A lysine in a surface loop, with a phenylalanine next door and a helix nearby, marks this site on an archaeal tRNA-intron lyase. The binder is a 118-residue nanobody. Every structure and binding effect described here comes from computation, not experiment.

Target sequence: MKQKFPIYLSGESLFSNSQKAFTFENSKKLGEIKNGKIIYSPFEAFYLLEEGKADIIHNNKTLKEQELMKIFTRKDKEFSVKYLVFKNLRKKGYIVKTGLKFGTEFRVYAKNEKHARWLVFPTASRNKINWQEFVSKNRIAHSTGKKMLIAIADSEQDISYYEISWLKI

Starting nanobody: QVQLVETGGGLVQAGGSLRLSCATSGFTSRIYFMGWYRQAPGKERELVASIISRSKINYADSVKGRFTISRDNAKNTISLEMNSLKPDDTAVYYCNINTIDDPDKDNWGQGTQVTVSS

Predicted structure:
Amino acid sequence: MKQKFPIYLSGESLFSNSQKAFTFENSKKLGEIKNGKIIYSPFEAFYLLEEGKADIIHNNKTLKEQELMKIFTRKDKEFSVKYLVFKNLRKKGYIVKTGLKFGTEFRVYAKNEKHARWLVFPTASRNKINWQEFVSKNRIAHSTGKKMLIAIADSEQDISYYEISWLKI
Amino acid sequence: QVQLVETGGGLVQAGGSLRLSCATSGFTSRIYFMGWYRQAPGKERELVASIISRSKINYADSVKGRFTISRDNAKNTISLEMNSLKPDDTAVYYCNINTIDDPDKDNWGQGTQVTVSS
């Protein structure tokens, strides 16, 4: 029987000191090493739970998937849409990390690439485009040597990807 | 070599104010991210305030309305004005930048202690 490792939810922090947590950080770049433990984003923790690799422990209770989704959606109304994109890219073999310093949800590496290739902006197909935000986000991607990738999830949870280039005409 | 030096920390009573300053130097390309982080004892380092490009400013919910981040391009300084300080704001505060020529590399200062007494 494959043993799941614990990820502890304490306040806003998601962490583990399990050997398996370090193994997944090393092999799949899931989480980040800080102070002798692995720190996770909500997307990484939810992914490990959904893949059957980890249990999420809060107040000495193992959370069910639905309970964790409710917690994360309460803090971010768009969590589920963003997670669909996170999962889809991870399943395709990409490494997906926070892009918050770039003003985007994710920065994405192709496997074995040293530098991130895309800054990913996940959104639902029902959402309206803010053109000022679009221009600002694409300017940051261009300035940092990356491409903007818009990931649009439709009502059937299919994701289409649009790579945006900055052109000088 | 990028260098960051934080100043302005210290001891202050609850309700008081402090202004942190981060002197930046040694970068050869434009800074696209500037941030103040803090780390309280027993807690993880957390983002407090940031400027992404020159137009997008973000704050942690716990400091909104009390803290103000600003940048002075002429002096190459990044400031954090902290008002209505609470004991929960007690932490080491770190300045952080990223530049466009090495955008995935974090550049950190040594930190400055802020202690808020009740």
């Amino acid at each position: 029987m494959k043993q799941k490792f614990p990820i502890y939810l304490s306040g806003e922090s998601l962490f583990s000191n399990s050997q398996k947590a370090f193994t997944f950080e090393n092999s799949k770049k899931l989480g980040e090493i800080k102070n002798g433990k692995i720190i996770y984003s909500p997307f990484e923790a939810f992914y490990l739970l959904e893949e059957g690799k980890a249990d999420i422990i809060h107040n000495n209770k193992t959370l069910k998937e639905q309970e964790l989704m409710k917690i994360f959606t309460r803090k971010d109304k768009e969590f589920s849409v963003k997670y669909l994109v996170f999962k889809n890219l991870r399943k395709k073999g990409y490494i997906v990390k926070t892009g918050l310093k770039f003003g985007t949800e994710f920065r994405v590496y192709a496997k074995n690439e040293k530098h991130a290739r895309w800054l990913v902006f996940p959104t639902a197909s029902r959402n309206k485009i803010n053109w000022q935000e679009f221009v600002s986000k694409n300017r940051i991607a261009h300035s940092t040597g990356k491409k903007m990738l818009i990931a649009i999830a439709d009502s059937e949870q299919d994701i289409s990807y649009y790579e945006i280039s900055w052109l000088k005409i | 070599q990028v260098q960051l030096v934080e100043t302005g920390g210290g001891l202050v009573q609850a309700g008081g104010s402090l202004r942190l300053s981060c002197a930046t130097s040694g970068f050869t390309s434009r800074i696209y991210f500037m941030g103040w982080y803090r780390q309280a004892p027993g807690k993880e380092r957390e983002l407090v305030a940031s400027i992404i490009s020159r137009s997008k400013i973000n704050y942690a919910d716990s400091v909104k309305g009390r803290f103000t981040i600003s940048r002075d391009n002429a002096k190459n300084t990044i400031s954090l004005e902290m008002n209505s300080l609470k004991p929960d704001d007690t932490a080491v505060y770190y300045c952080n930048i990223n530049t466009i020529d090495d955008p995935d590399k974090d550049n950190w200062g040594q930190g400055t202690q802020v202690t808020v007494s009740s």

Numbering runs sequentially along each chain and follows no antibody scheme. The lysine is the target's Lys101. At the start, the binder's Phe33 lies against it, Asn96 and Asn98 hydrogen-bond to it, and Asp106 forms a salt bridge with it. All swaps are in the binder, and each candidate is compared with the current lead, the best design so far.

## Candidate 1: Position 103

Problem: What happens when Pro103 in CDR3 changes to Gln?

Solution: The swap is predicted to strengthen binding. Proline rests against the target's Phe102 and Thr144. Glutamine keeps the Phe102 contact and hydrogen-bonds to Lys146 and the Thr144 backbone, so its longer, polar side chain probably suits this spot better. Other contacts shift too, and the binder's Asp104 loses its salt bridge with Lys146. This becomes the current lead.

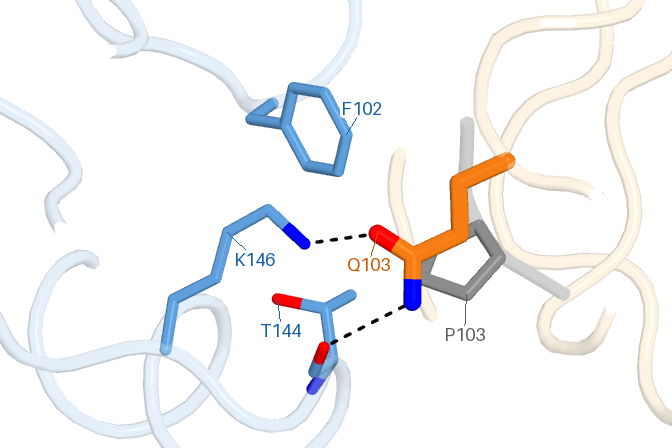
Pro103 to Gln beside Phe102, Thr144 and Lys146, with the old side chain gray, the new one orange and target residues blue. Throughout, dashed lines are the polar contacts of just the one model drawn; the text follows the consensus of the predictions, so the two can differ.

## Candidate 2: Positions 98, 103 and 106

Problem: How does CDR3 respond to Asn98 to Asp, Gln103 to Gly and Asp106 to Glu?

Solution: This is expected to be a much weaker binder, with no reliable pose. In the lead, Asn98 and Asp106 engage the target's Lys101. Both replacements could in principle pair with lysine, whereas glycine cannot make Gln103's side-chain hydrogen bonds. Their separate effects are unknown.

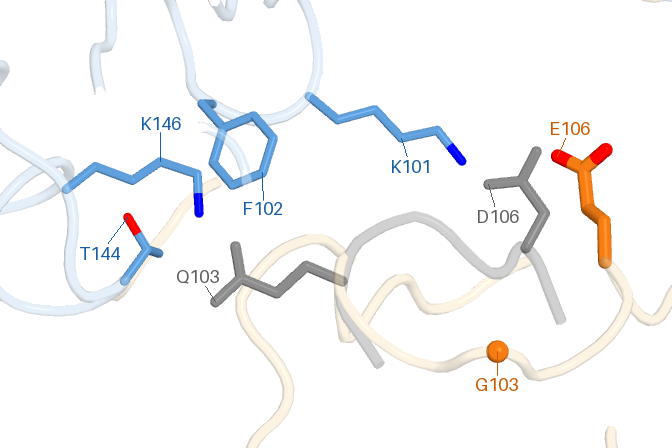
Gln103 to Gly and Asp106 to Glu, laid onto the lead's pose near Lys101, Phe102, Thr144 and Lys146.

## Candidate 3: Position 32

Problem: What does Tyr32 to Lys do in CDR1?

Solution: It underperforms in silico. Tyrosine nestles against the target's Lys101, Phe102 and Thr144, while lysine meets Ser143 in a different binding pose. A flexible, positive chain is probably a poor substitute for a broad ring, especially beside another lysine.

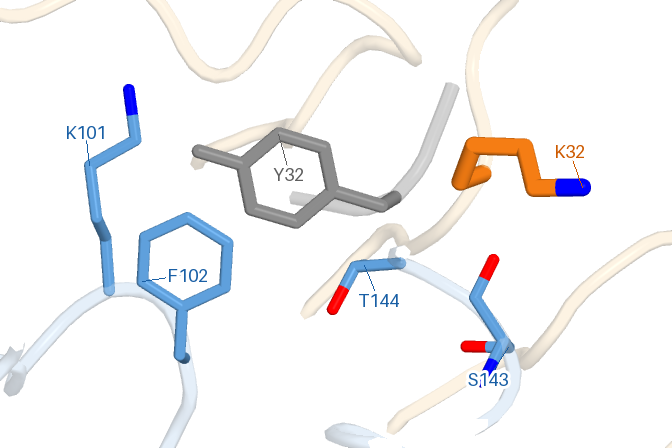
Tyr32 to Lys, with Lys101, Phe102, Ser143 and Thr144.

## Candidate 4: Positions 56 and 100

Problem: What comes of Lys56 to Ser in CDR2 together with Ile100 to Ser in CDR3?

Solution: The pair is predicted to destabilize the complex severely, and no dependable pose emerges. Lys56 only grazes the target around Ser136 and Ile140, but Ile100 leans on Thr144. Losing that nonpolar bulk may matter, though neither swap is tested alone.

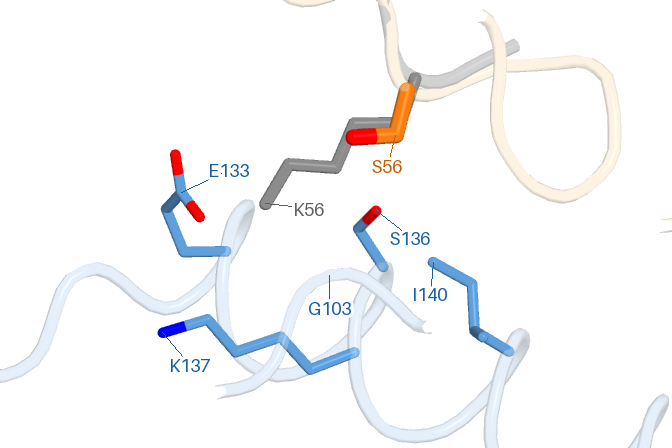
Lys56 to Ser, laid onto the lead's pose near Gly103, Ser136, Lys137 and Ile140.

## Candidate 5: Positions 32, 33 and 100

Problem: How do Tyr32 to Ser, Phe33 to Trp and Ile100 to Arg work together?

Solution: They are predicted to weaken binding sharply. The pose changes, and tryptophan extends position 33's reach from the target's Lys101 to Phe102 and Ile140. However, Ser32 merely brushes Ser143 and Arg100 skims His115, where their predecessors both sat against Thr144. The bigger ring apparently cannot offset those losses.

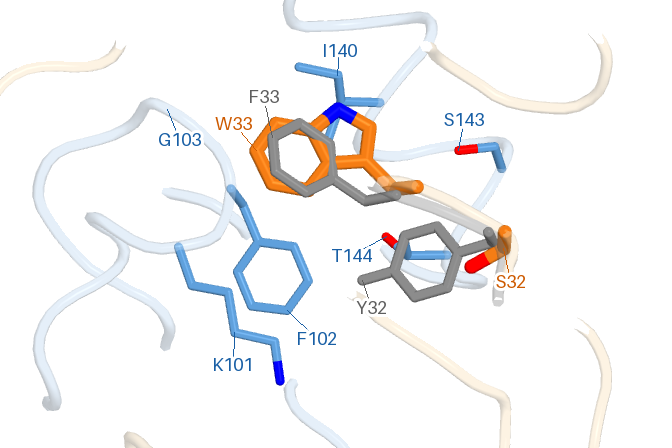
Phe33 to Trp and Tyr32 to Ser, with the old binder laid onto the new pose near Lys101, Phe102, Ile140 and Ser143.

## Candidate 6: Positions 33 and 96

Problem: What is the effect of Phe33 to Leu in CDR1 plus Asn96 to Gly in CDR3?

Solution: The candidate badly underperforms in silico, and its placement is uncertain. Both original residues contact the target's Lys101. Leucine offers the lysine's carbon chain no flat face, and glycine has no amide side chain to hydrogen-bond with its tip. Either loss could contribute.

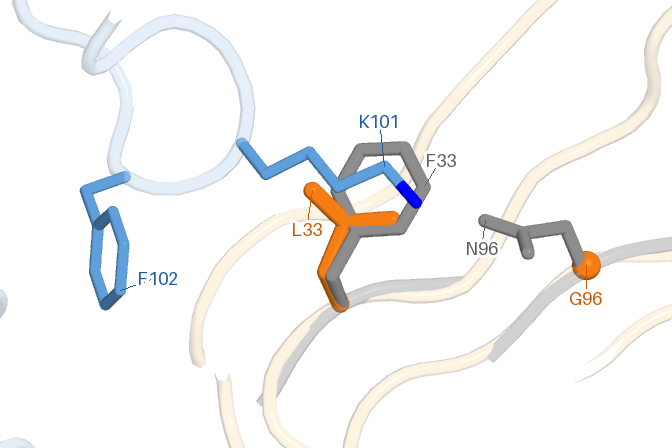
Phe33 to Leu and Asn96 to Gly, laid onto the lead's pose beside Lys101 and Phe102.

## Candidate 7: Positions 53 and 101

Problem: What follows from Ser53 to Gly in CDR2 and Asp101 to Trp in CDR3?

Solution: A far weaker binder is expected, without a credible pose. Ser53 only lightly meets the target's Ile140 and Ser143, and the binder's Asp101 just reaches His115. Such faint contacts do not explain the drop, although altered loop shapes might.

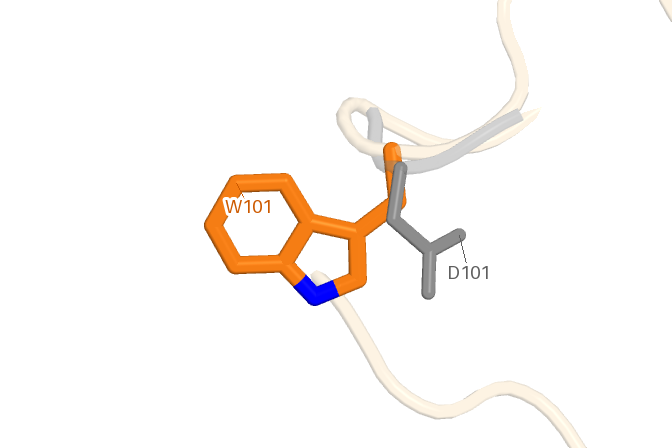
Asp101 to Trp, laid onto the lead's pose, with no target residue close enough to draw.

## Candidate 8: Position 100

Problem: Does Ile100 to Leu make a difference by itself?

Solution: It is predicted to be very harmful here, leaving no trustworthy pose. Isoleucine sits against the target's Thr144, and leucine is equally large and similarly nonpolar, differing in where it branches. The contacts do not account for so large an effect.

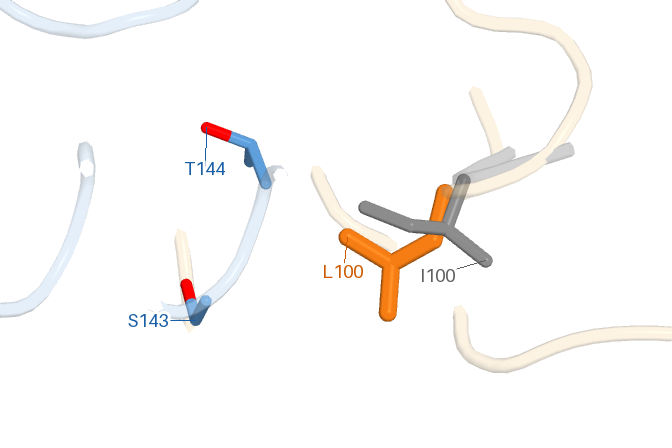
Ile100 to Leu, laid onto the lead's pose near Ser143 and Thr144.

## Candidate 9: Position 96

Problem: What does Asn96 to Gly do alone?

Solution: It is predicted to destabilize the complex greatly, again with no reliable pose. Glycine removes the side chain that hydrogen-bonds to the target's Lys101 and may also loosen the base of CDR3. This swap could suffice to explain candidate 6, so the effect of Leu33 remains open.

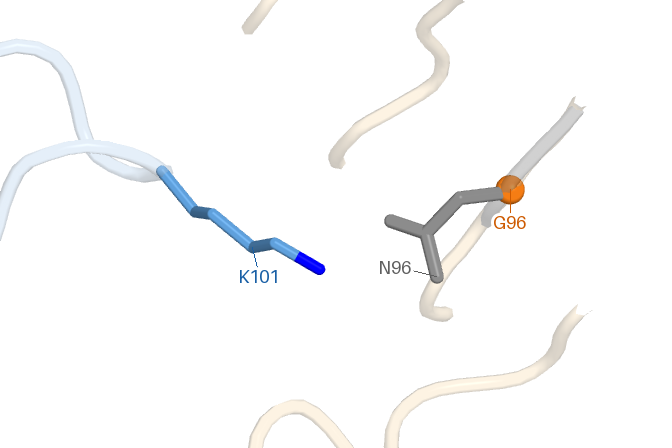
Asn96 to Gly, laid onto the lead's pose beside Lys101.

## Candidate 10: Positions 55 and 56

Problem: How does CDR2 fare with Ser55 to Phe and Lys56 to Gln?

Solution: This candidate outperforms the lead in silico. Ser55 has no lasting target contact, whereas Phe55 lies against Arg139 and Ile140 and hydrogen-bonds through its backbone to Ser136. Gln56 settles onto Ile140, which lysine only grazed, although the binder's Tyr32 loses touch with Lys101.

Covering the helix's nonpolar surface, with less positive charge nearby, plausibly explains the gain, but the credit belongs to the pair. Both swaps join Gln103 in the current lead.

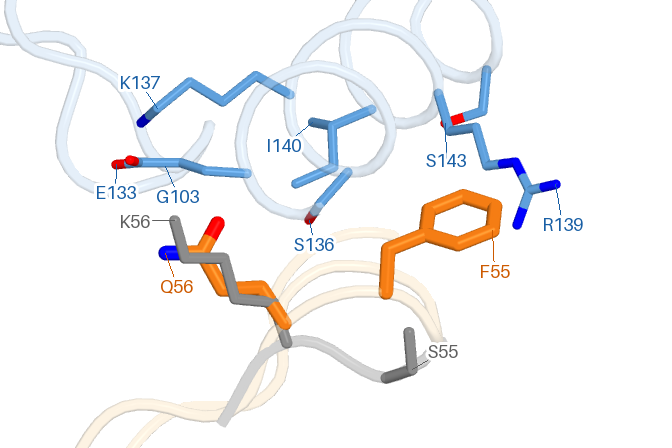
Ser55 to Phe and Lys56 to Gln, with Ser136, Lys137, Arg139 and Ile140.

## Candidate 11: Positions 30, 54 and 100

Problem: What happens with Arg30 to Ser in CDR1, Arg54 to Gly in CDR2 and Ile100 to Leu in CDR3?

Solution: The result is expected to be a stronger binder. Ser30 gives up arginine's hydrogen bond to the target's Ser143 backbone, position 54 makes no consistent contact before or after, and Leu100 meets Thr144 as isoleucine did. Elsewhere, Tyr32 regains Lys101, Gln56 hydrogen-bonds to Ser136, and Phe55 trades its backbone bond to Ser136 for close packing.

Shedding arginines may help against this lysine-rich site, but no swap is isolated. Given candidate 8, leucine's effect seems to depend on the surrounding sequence. All three swaps enter the current lead.

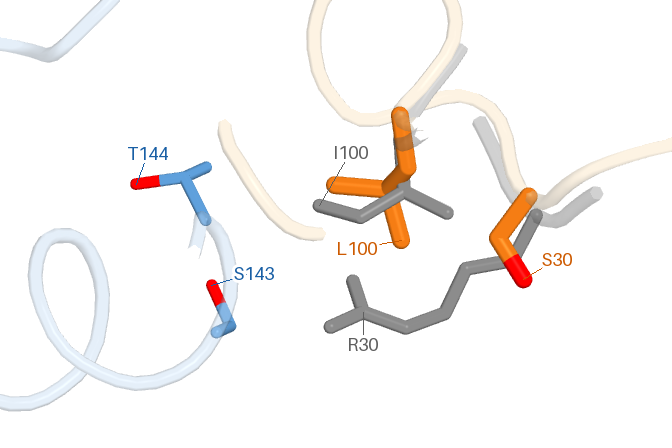
Ile100 to Leu and Arg30 to Ser, with Ser143 and Thr144.

## Candidate 12: Position 33

Problem: What does Phe33 to Glu do in CDR1?

Solution: The swap is predicted to weaken binding drastically, and no convincing pose is found. Phenylalanine lies against the target's Lys101. An acid might seem a natural partner for lysine, but this position probably needs a surface to pack with more than a charge.

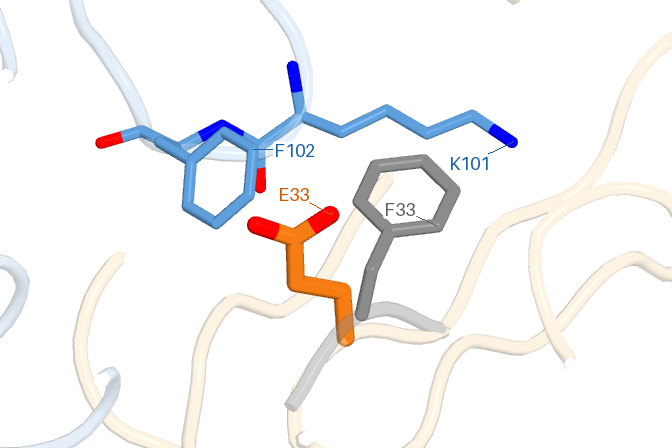
Phe33 to Glu, laid onto the lead's pose beside Lys101 and Phe102.

## Candidate 13: Positions 32, 55 and 101

Problem: What is the combined effect of Tyr32 to Ala, Phe55 to Leu and Asp101 to Thr?

Solution: They are predicted to be highly harmful, and the pose is unresolved. The binder loses Tyr32's ring against the target's Lys101, Phe102 and Thr144, and Phe55's ring against the helix. Since the binder's Asp101 hardly reaches His115, reduced aromatic packing is the likelier cause.

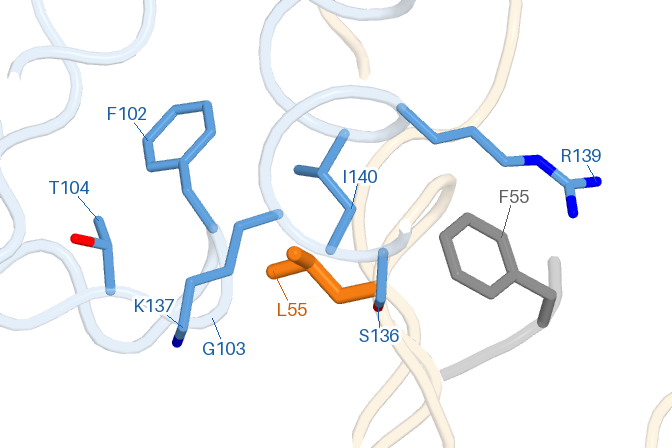
Phe55 to Leu, laid onto the lead's pose near Ser136, Arg139 and Ile140.

## Candidate 14: Positions 33 and 104

Problem: How does the design respond to Phe33 to Gln and Asp104 to Ile?

Solution: It is expected to be a much weaker binder, with no settled pose. In the lead, Asp104 forms a salt bridge with the target's Arg107 and a hydrogen bond with Tyr109, and isoleucine's side chain can do neither. Glutamine also removes the ring beside Lys101, so either swap may be responsible.

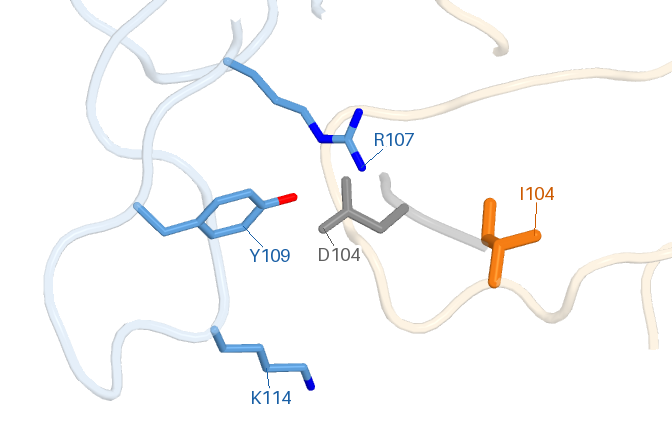
Asp104 to Ile, laid onto the lead's pose near Arg107, Tyr109 and Lys114.

## Candidate 15: Positions 55 and 98

Problem: What results from Phe55 to Lys in CDR2 with Asn98 to Asp in CDR3?

Solution: The pair underperforms heavily in silico and yields no reliable pose. Lysine replaces a ring that covers the target's Ile140, and may be repelled by Arg139. Aspartate adds charge where Asn98 already touches and hydrogen-bonds to Lys101. Asp98 also appears in candidate 2, but never alone, so its role is uncertain.

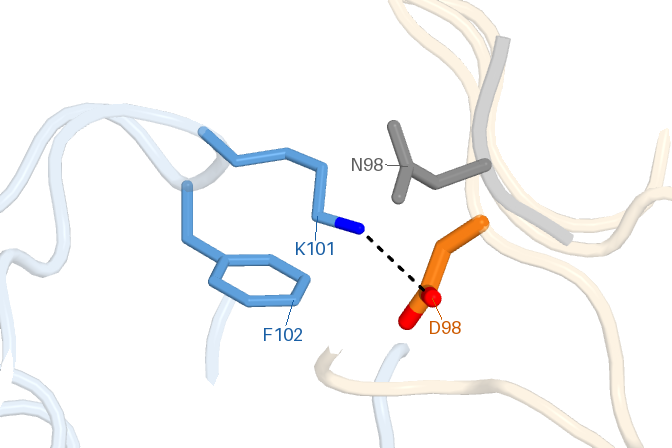
Asn98 to Asp, with Lys101 and Phe102.

## What this target wants

The best design is candidate 11, carrying Arg30 to Ser, Arg54 to Gly, Ser55 to Phe, Lys56 to Gln, Ile100 to Leu and Pro103 to Gln. It is expected to be a far stronger binder than the start, and its interface is modelled with confidence.

Final nanobody: QVQLVETGGGLVQAGGSLRLSCATSGFTSSIYFMGWYRQAPGKERELVASIISGFQINYADSVKGRFTISRDNAKNTISLEMNSLKPDDTAVYYCNINTLDDQDKDNWGQGTQVTVSS

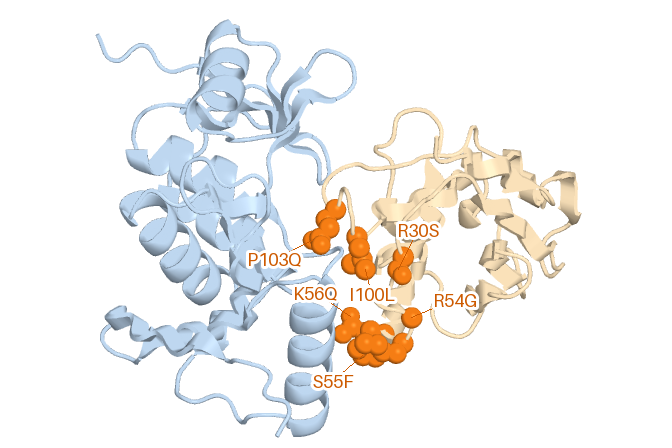
The final complex, with the target pale blue, the binder pale orange and side chains that differ from the start as orange spheres.

The predictions favor surrounding the target's Lys101 with rings at binder positions 32 and 33, amides at 96 and 98, and an aspartate at 106. Single swaps support Tyr32, Phe33 and Asn96 most directly.

Along the helix, they favor Phe55 and a neutral Gln56 over Ile140, supported by nonpolar Ile52 and by Ser53's hydrogen bond to Ser143. Against Thr144, position 100 appears to suit a branched, nonpolar side chain, with the choice depending on context. Gln103 supplies polar reach to Lys146 and the Thr144 backbone, while acidic Asp104 pairs with Arg107 and Tyr109.

The predictions argue against trading the interface rings for small or charged residues, stripping side chains that hydrogen-bond, and assuming that an acid will help simply because a target lysine is close.